# A nanobody against a bacterial four helix bundle protein

Target, a four helix bundle protein from bacteria: MIYNLHMSETKESLEKRLKLFCFEIVKLTRSLPKTEENKIFGRQIIRSASSIGANYAEAVYGQTRQEFLHCMSISRKETNETLYWLEMILFVNPGYNIKINPLLEENKQILKIFISSIKTIHKNNSK

Starting nanobody (both chains numbered sequentially): QVQLVESGGGLVQPGRSLRLSCAASGYTISDDAMAWYRQAPGKQRELVASILPSGSAGYADSVKGRFTISRDNGKNTVYLQMNSLKPEDTAVYYCNVLFTDYWGQGTQVTVSS

Predicted structure:
């Protein structure tokens, strides 16, 4: 049965997209040379990338607009932090640019999704 | 067992277009990043384009603006649209599940007048 399919599909679609983004980051970190900086940056990016999806999943279960906005804001912050770690990993592994560039683009698109969603919540609040 | 089968290669004149296909069997690729590599005779295999499950893509500088990677998860297939082909694009093109050792057998692309 199709019921509010557009909104429901969008939430489930984003949850899966965030998991798959994190999985590709895990695969990236496994492929890096085993240097101290790659170990450190790899641990940081796995934490931040996995937190994007975890906080979004919590937002989906939120009972109030305030709870939803709070969790969404954390996901946005973790998305921005993940972008930072991708750039650091690229800086110390310059031969990885073609492999990392689609992750950078995906990261920026995810960030736009959260920024836009948070902005929409604020607009609806001021009607 | 993952099987990747490339098709669509051939001989074309400079400036023309080709579309490569990579069909996967024994494995659903919709959740994986996919890539096209190429190898010219006597050269090392090079990454040409990659695409995430979301559709976000990356390209080598030498093909940016001319090549487009895309995917159709319903057909379990990845494509490489190659426009404005140049002789230096001549190579065997390979499909790959990015970050893995799963490779196709390759399809020859030859760009010559």
């Amino acid at each position: 049965m199709i019921y509010n399919l557009h909104m429901s599909e969008t939430k489930e679609s984003l949850e899966k997209r965030l998991k798959l983004f994190c999985f590709e980051i895990v695969k990236l970190t496994r492929s890096l040379p085993k240097t101290e900086e790659n170990k450190i940056f790899g641990r940081q990016i796995i934490r931040s990338a996995s937190s994007i999806g975890a906080n979004y999943a919590e937002a989906v279960y939120g009972q109030t607009r305030q709870e939803f906005l709070h969790c969404m804001s954390i996901s946005r912050k973790e998305t921005n932090e993940t972008l930072y770690w991708l750039e650091m990993i690229l800086f110390v592994n310059p031969g990885y640019n073609i492999k990392i560039n689609p992750l950078l683009e995906e990261n920026k698109q995810i960030l736009k999704i959260f920024i836009s969603s948070i902005k929409t919540i604020h607009k609806n609040n001021s009607k | 067992q993952v099987q990747l089968v490339e098709s669509g290669g051939g001989l074309v004149q400079p400036g023309r277009s080709l579309r490569l296909s990579c069909a996967a069997s024994g494995y659903t690729i919709s959740d994986d990043a996919m890539a096209w590599y190429r190898q010219a005779p006597g050269k090392q295999r090079e990454l040409v384009a990659s695409i995430l499950p979301s559709g976000s893509a990356g390209y080598a500088d030498s093909v940016k603006g001319r090549f487009t990677i895309s995917r159709d998860n319903g057909k379990n297939t990845v494509y490489l649209q190659m426009n404005s082909l140049k002789p230096e694009d001549t190579a065997v093109y390979y499909c790959n599940v990015l970050f893995t050792d799963y490779w196709g057998q390759g399809t020859q692309v030859t760009v010559s007048s």

All structures and binding outcomes described here were computed; none was measured experimentally.

## The CDR loops and the target's helices

The first variant was S50→A + F99→L. Binder S50, in CDR2, grazed target I98 and P102, while F99, in CDR3, rested against target K27, L28 and K99. Predicted affinity was essentially unchanged, and the starting design remained the parent sequence. Both replacements kept their neighbours, suggesting that leucine could cover much the same nonpolar surface as phenylalanine. Target K27 lost its salt bridge to binder D32 but gained a hydrogen bond to the backbone of binder L98.

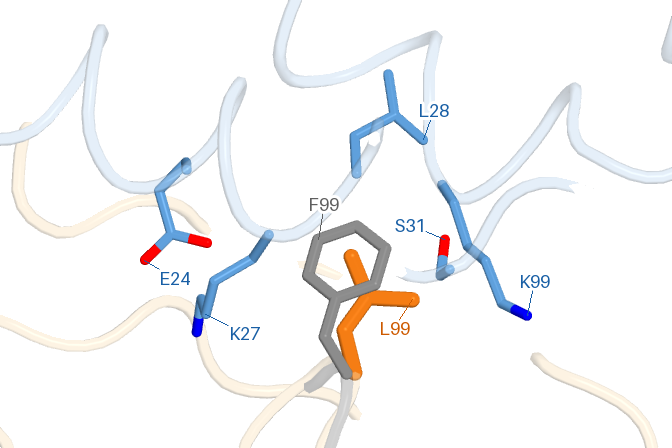
F99→L near target K27, L28 and K99, with the old side chain gray, the new one orange and target residues blue. Here and below, any dashes link polar atoms that lie close in one sampled model; some don't hold up in repeat predictions, and the text doesn't count them.

In A33→V + G58→R, the CDR1 alanine had lain against target E24 and hydrogen-bonded to it through the backbone, and the CDR2 glycine had brushed target P102. This variant was predicted to bind far worse. No reliable pose emerged, so crowding by either larger side chain was only a possible explanation.

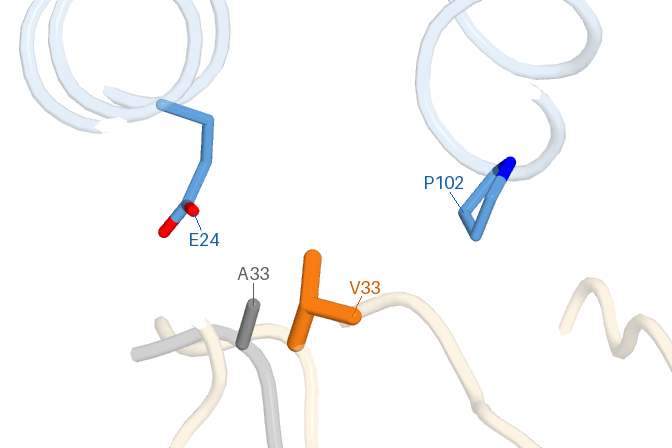
A33→V with target E24 and P102.

Next came D31→F + L52→S. Binder D31 formed a salt bridge with target K16 and touched L20; binder L52 sat against target P102, L103 and E106. Predicted affinity was much lower, with no dependable placement of the nanobody. Losing the charge pair, the leucine's nonpolar bulk or both could have been responsible.

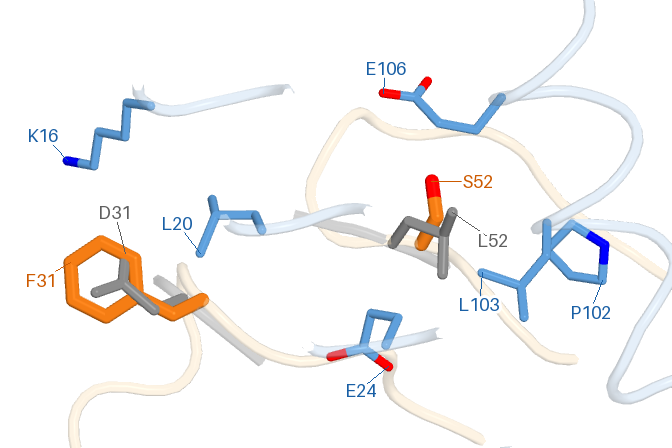
D31→F + L52→S among target K16, L20, P102, L103 and E106.

S54→D + F99→I replaced a CDR2 serine that touched target R17 and hydrogen-bonded to E106, along with the phenylalanine beside target L28. The pair was expected to reduce affinity greatly. The complex could not be modelled with confidence. Aspartate might have repelled target E106, and isoleucine, which branches near the backbone, might have fitted poorly.

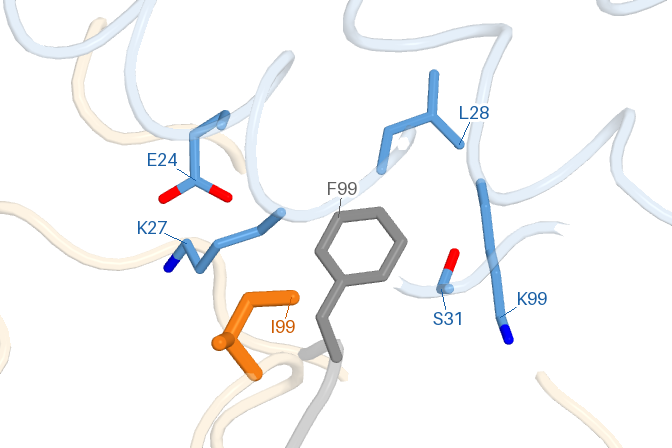
F99→I, overlaid on the earlier design's pose, near target K27, L28 and K99.

L52→V + A57→W altered the CDR2 leucine lying on target P102, L103 and E106, and an alanine that only skimmed P102. The result was a poorer predicted binder, so the starting design was kept. V52 retained only target E106, and W57 hardly reached E105. The shorter valine probably gave up packing that the tryptophan did not replace.

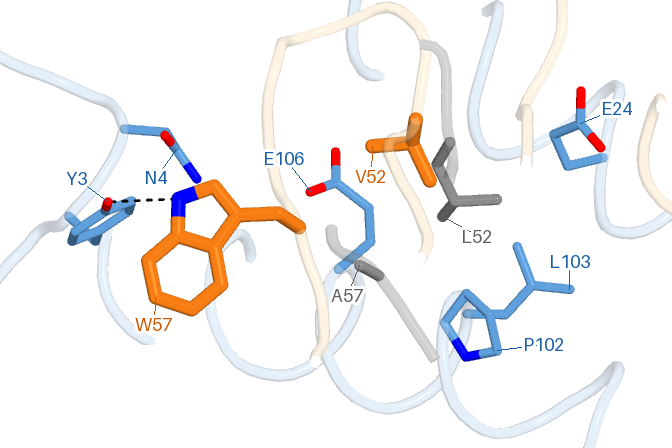
L52→V + A57→W with target P102, L103 and E106.

## Binder positions 58 and 99 and their neighbours

G58→D + F99→D put acids in place of the glycine near target P102 and the ring against target K27, L28 and K99. The modelled interaction got much stronger, and this variant became the parent sequence. D58 settled against target I98, N101 and P102, hydrogen-bonding to N101. D99 left target L28 but formed a salt bridge with K99, a natural partner for an acid. Binder S50 gained a hydrogen bond to the backbone of target I98, and binder L98 one to target K27, while binder S56 traded target E106 for P102. The new polar contacts plausibly helped, though neither edit could be credited alone.

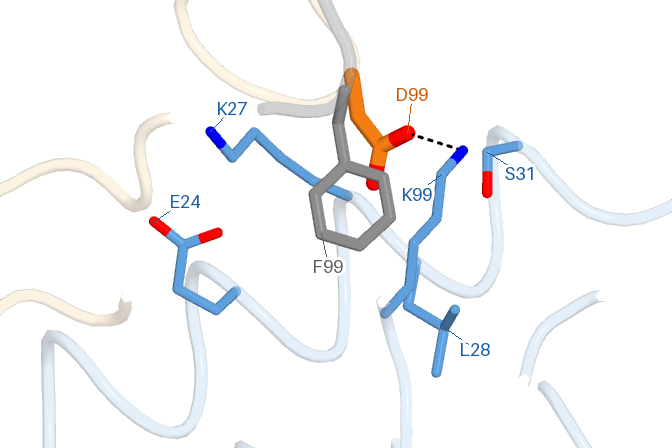
F99→D beside target K27, L28 and K99.

L98→E + D99→Y changed adjacent CDR3 residues. Binder L98 leaned on target K99 and made the backbone hydrogen bond to K27, while D99 supplied the salt bridge. This variant was a far poorer predicted binder and yielded no trustworthy pose. Leucine packing and an existing charge pair had been removed together, leaving the cause unresolved.

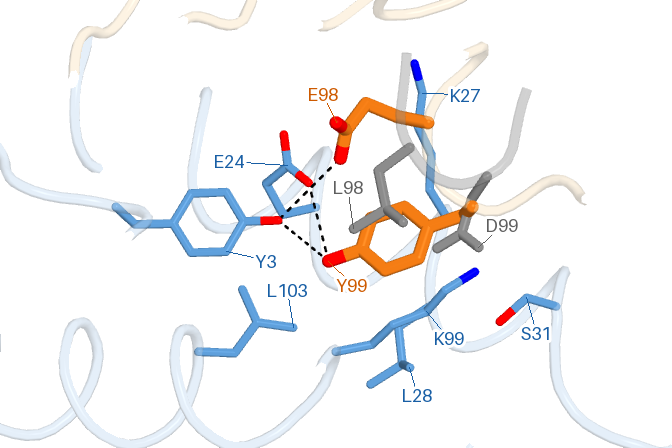
L98→E + D99→Y near target E24, K27, L28 and K99.

D58→G + D99→T removed both new acids, one hydrogen-bonded to target N101 and the other paired with target K99. Predicted affinity was substantially lower. G58 only skirted target I98 and P102, and T99 scarcely met K27. Binder S56 regained target E106, but L98 lost its backbone hydrogen bond. Threonine offered neither a charge nor a broad packing surface, which probably left the target's lysines poorly engaged.

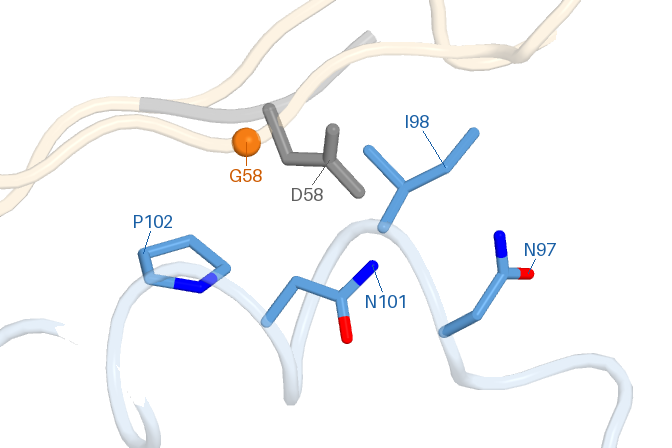
D58→G with target N97, I98, N101 and P102.

D58→T + Y59→H exchanged the aspartate bonded to target N101 and a CDR2 tyrosine at the fringe of target I98. It was predicted to bind much worse. T58 kept the packing but lacked the hydrogen bond, and H59 remained peripheral. The missing bond may have contributed, although so small a contact change did not fully explain the drop.

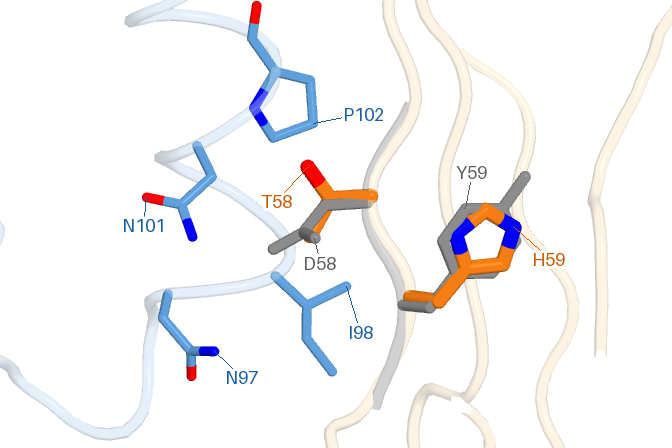
D58→T + Y59→H near target I98, N101 and P102.

A33→E + L98→V involved two binder residues with backbone hydrogen bonds, A33 to target E24 and L98 to target K27. These edits were expected to reduce affinity sharply, and the parent sequence stayed. With no credible pose to inspect, repulsion between the new glutamate and target E24 was a reasonable guess, as was reduced packing by the shorter valine.

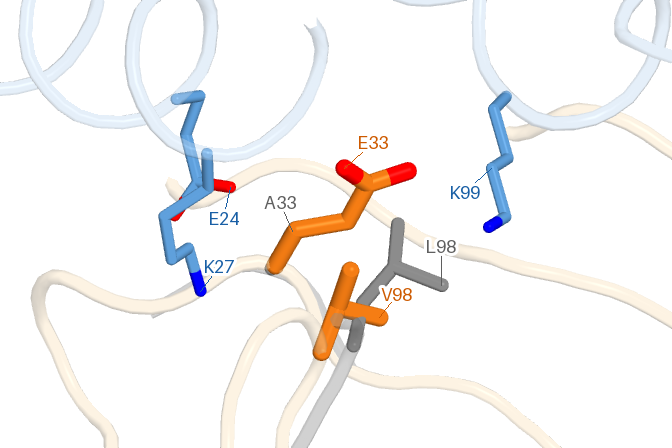
A33→E + L98→V, superimposed on the earlier design's pose, with target E24, K27 and K99.

## CDR2 along the target's I98 to E106 stretch

S50→R + S56→Q enlarged two binder serines. S50 hydrogen-bonded to the backbone of target I98, and S56 lay against target P102 and E105. Predicted affinity was far lower, and the binding position became uncertain. A serine that reaches the opposing backbone often has little room around it, so arginine may have been too large, though glutamine could also have contributed.

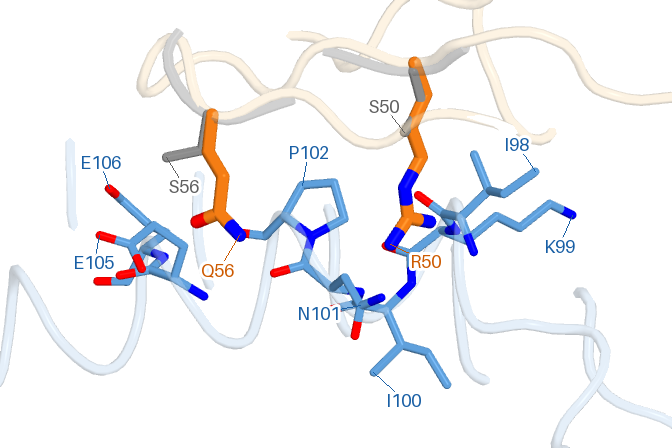
S50→R + S56→Q, placed on the earlier design's pose, beside target I98, P102 and E105.

S56→I + D58→G changed the same serine on target P102 and E105, together with the aspartate bonded to N101. The modelled interaction stayed about as strong, and neither edit was carried forward. I56 extended its packing to target E106, while G58 made only glancing contacts. Either the added packing offset the lost hydrogen bond, or D58 had mattered less than its contacts suggested.

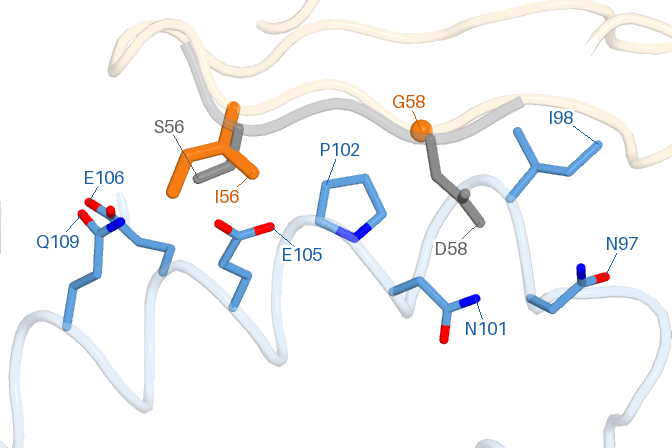
S56→I + D58→G with target N101, P102, E105 and E106.

In S54→F + Y59→F, the binder serine had hydrogen-bonded to target E106 and the tyrosine had just brushed target I98. This was a comparable predicted binder, leaving the parent sequence in place. F54 lay against target R17 and L20, apparently exchanging a polar contact for packing of similar value. F59 stayed at the margin.

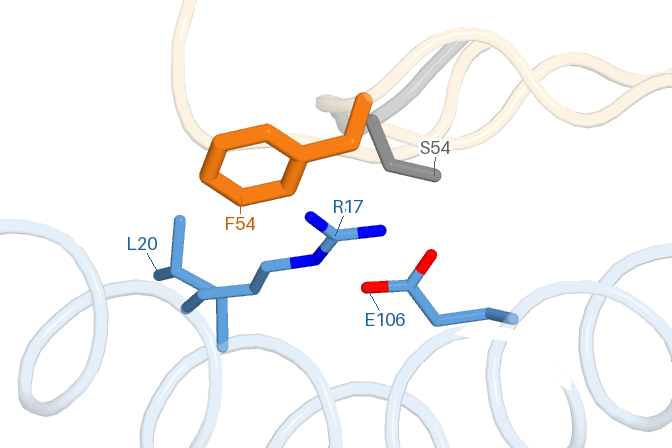
S54→F among target R17, L20 and E106.

## CDR2 and CDR3 around target K99 and P102

D58→G + D99→Y removed the side chains that hydrogen-bonded to target N101 and paired with target K99. Predicted affinity was higher, and the variant became the parent sequence. G58 made little contact, but Y99 spread across target K27, L28, S31 and K99. Binder L52 reached target E24 and S56 recovered its hydrogen bond to E106, while A33 lost its packing on E24 and L98 its bond to K27.

This sequence differed from the D58→G + D99→T variant only at position 99, isolating tyrosine's advantage over threonine. Its ring probably covered the leucine and the lysines' hydrocarbon stems, with a hydroxyl suited to the polar surroundings. In hindsight, the outcome of L98→E + D99→Y pointed toward the glutamate, although that variant also carried D58.

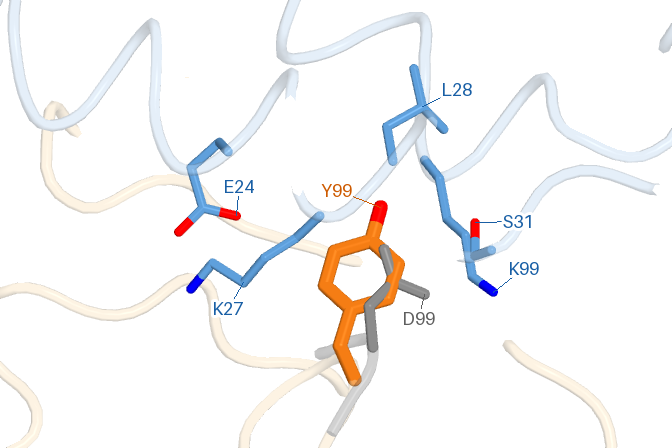
D99→Y beside target K27, L28, S31 and K99.

S50→I + G58→E replaced the serine bonded to the backbone of target I98 and the glycine hovering by I98, N101 and P102. The modelled interaction got much weaker. I50 touched target I98 and P102 but had no hydroxyl for the bond, and E58 touched P102. Binder Y99 gained contact with target L103 and a hydrogen bond to the K99 backbone, yet S56 lost P102 and E105, and binder D32 came near the like-charged target E24. Added bulk seemed to have disturbed the fit of CDR2.

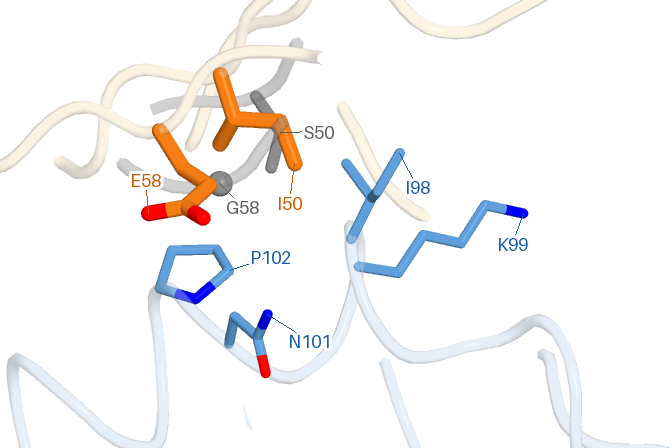
S50→I + G58→E near target I98, N101 and P102.

Y59→H + Y99→G changed two binder tyrosines, one at the edge of target N97 and I98, the other spanning target K27, L28, S31 and K99. The variant was predicted to bind far worse. G99 held no lasting contact, binder D32 lost its salt bridge to target K27, and binder L98 left target K99 while regaining its bond to K27. Loss of the Y99 ring was the likeliest cause, but H59, though still peripheral, had now appeared in two much poorer predicted binders.

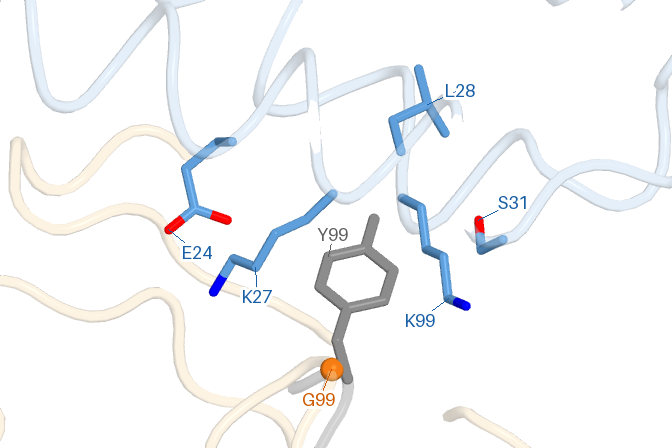
Y99→G with target K27, L28, S31 and K99.

## CDR2 around target E106

L52→F + S56→T enlarged the binder leucine touching target E24, P102, L103 and E106, and the serine that lay on P102 and E105 and hydrogen-bonded to E106. The pair was expected to reduce affinity markedly. F52 kept its neighbours and T56 hydrogen-bonded to target R17 and E106, but the nanobody shifted. Framework L47 lost target K99, framework A60 and the S50 hydrogen bond both lost target I98, and binder D32 approached target E24. The extra bulk may have displaced the binder at a cost greater than any local gain.

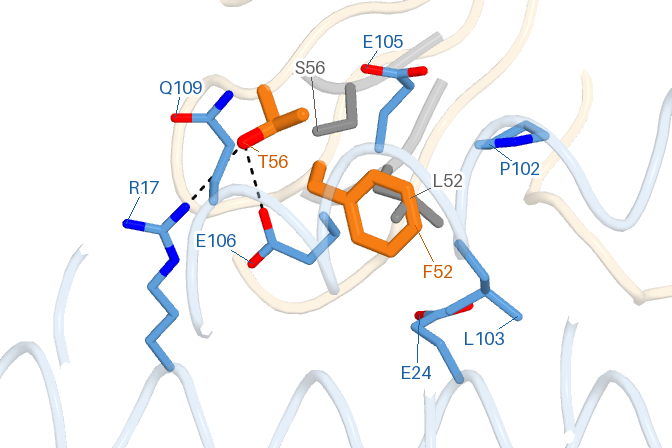
L52→F + S56→T among target R17, E24, P102, L103 and E106.

L52→D + S56→N changed the same two residues, both in contact with target P102 and E106. Predicted affinity was much lower, so the parent sequence was retained. No convincing pose was found. Aspartate would have replaced nonpolar packing with a negative charge between target E24 and E106, a plausible penalty, though the asparagine's share was unknown.

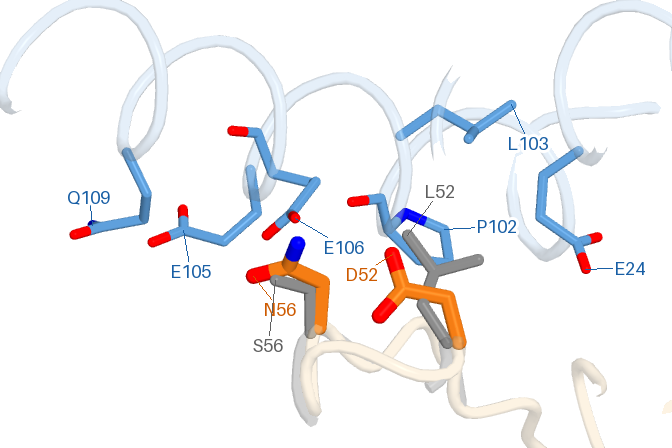
L52→D + S56→N, mapped onto the earlier design's pose, with target E24, P102, L103 and E106.

## The interface as a whole

The best design came from D58→G + D99→Y: QVQLVESGGGLVQPGRSLRLSCAASGYTISDDAMAWYRQAPGKQRELVASILPSGSAGYADSVKGRFTISRDNGKNTVYLQMNSLKPEDTAVYYCNVLYTDYWGQGTQVTVSS

Because position 58 had returned to glycine, it differed from the start only by F99→Y. That edit alone gave a far better predicted binder, with a confidently modelled interface.

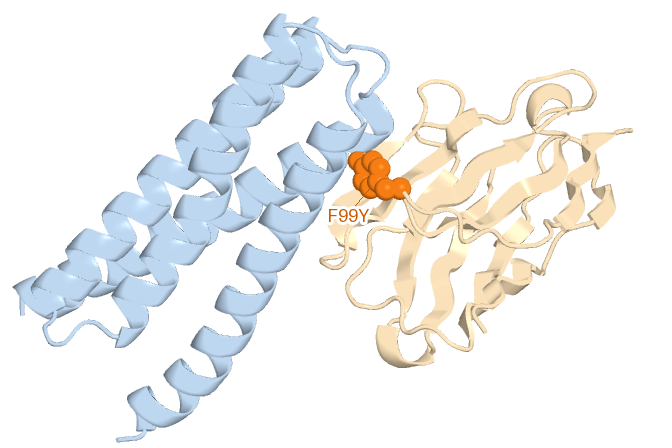
The final complex, with the target pale blue, the binder pale orange and the side chain that differs from the start as orange spheres.

The predictions favored tyrosine at binder position 99, covering target K27, L28, S31 and K99. Aspartate, paired with target K99, also served when accompanied by D58, whereas threonine and glycine left this patch largely bare. They favored leucine at binder position 52 against target P102 and L103: every variant replacing it was predicted to bind worse, though each carried another edit.

Around these positions, the preferred design kept binder D31 and D32 paired with target K16 and K27, a small A33 beside target E24, and S50 bonded to the backbone of target I98. Binder L47, A60 and L98 supplied nonpolar contact with target I98 or K99, and P53 with target L20. Binder S54 and S56 hydrogen-bonded to target E106, although variants with F54 or I56 held level, and position 58 needed no side chain.

With the caution that edits came in pairs, the predictions argued against bulk at binder positions 33 and 50, long charged side chains at 58, histidine at 59, replacing the leucine at 98, and new acids facing target E24 or E106.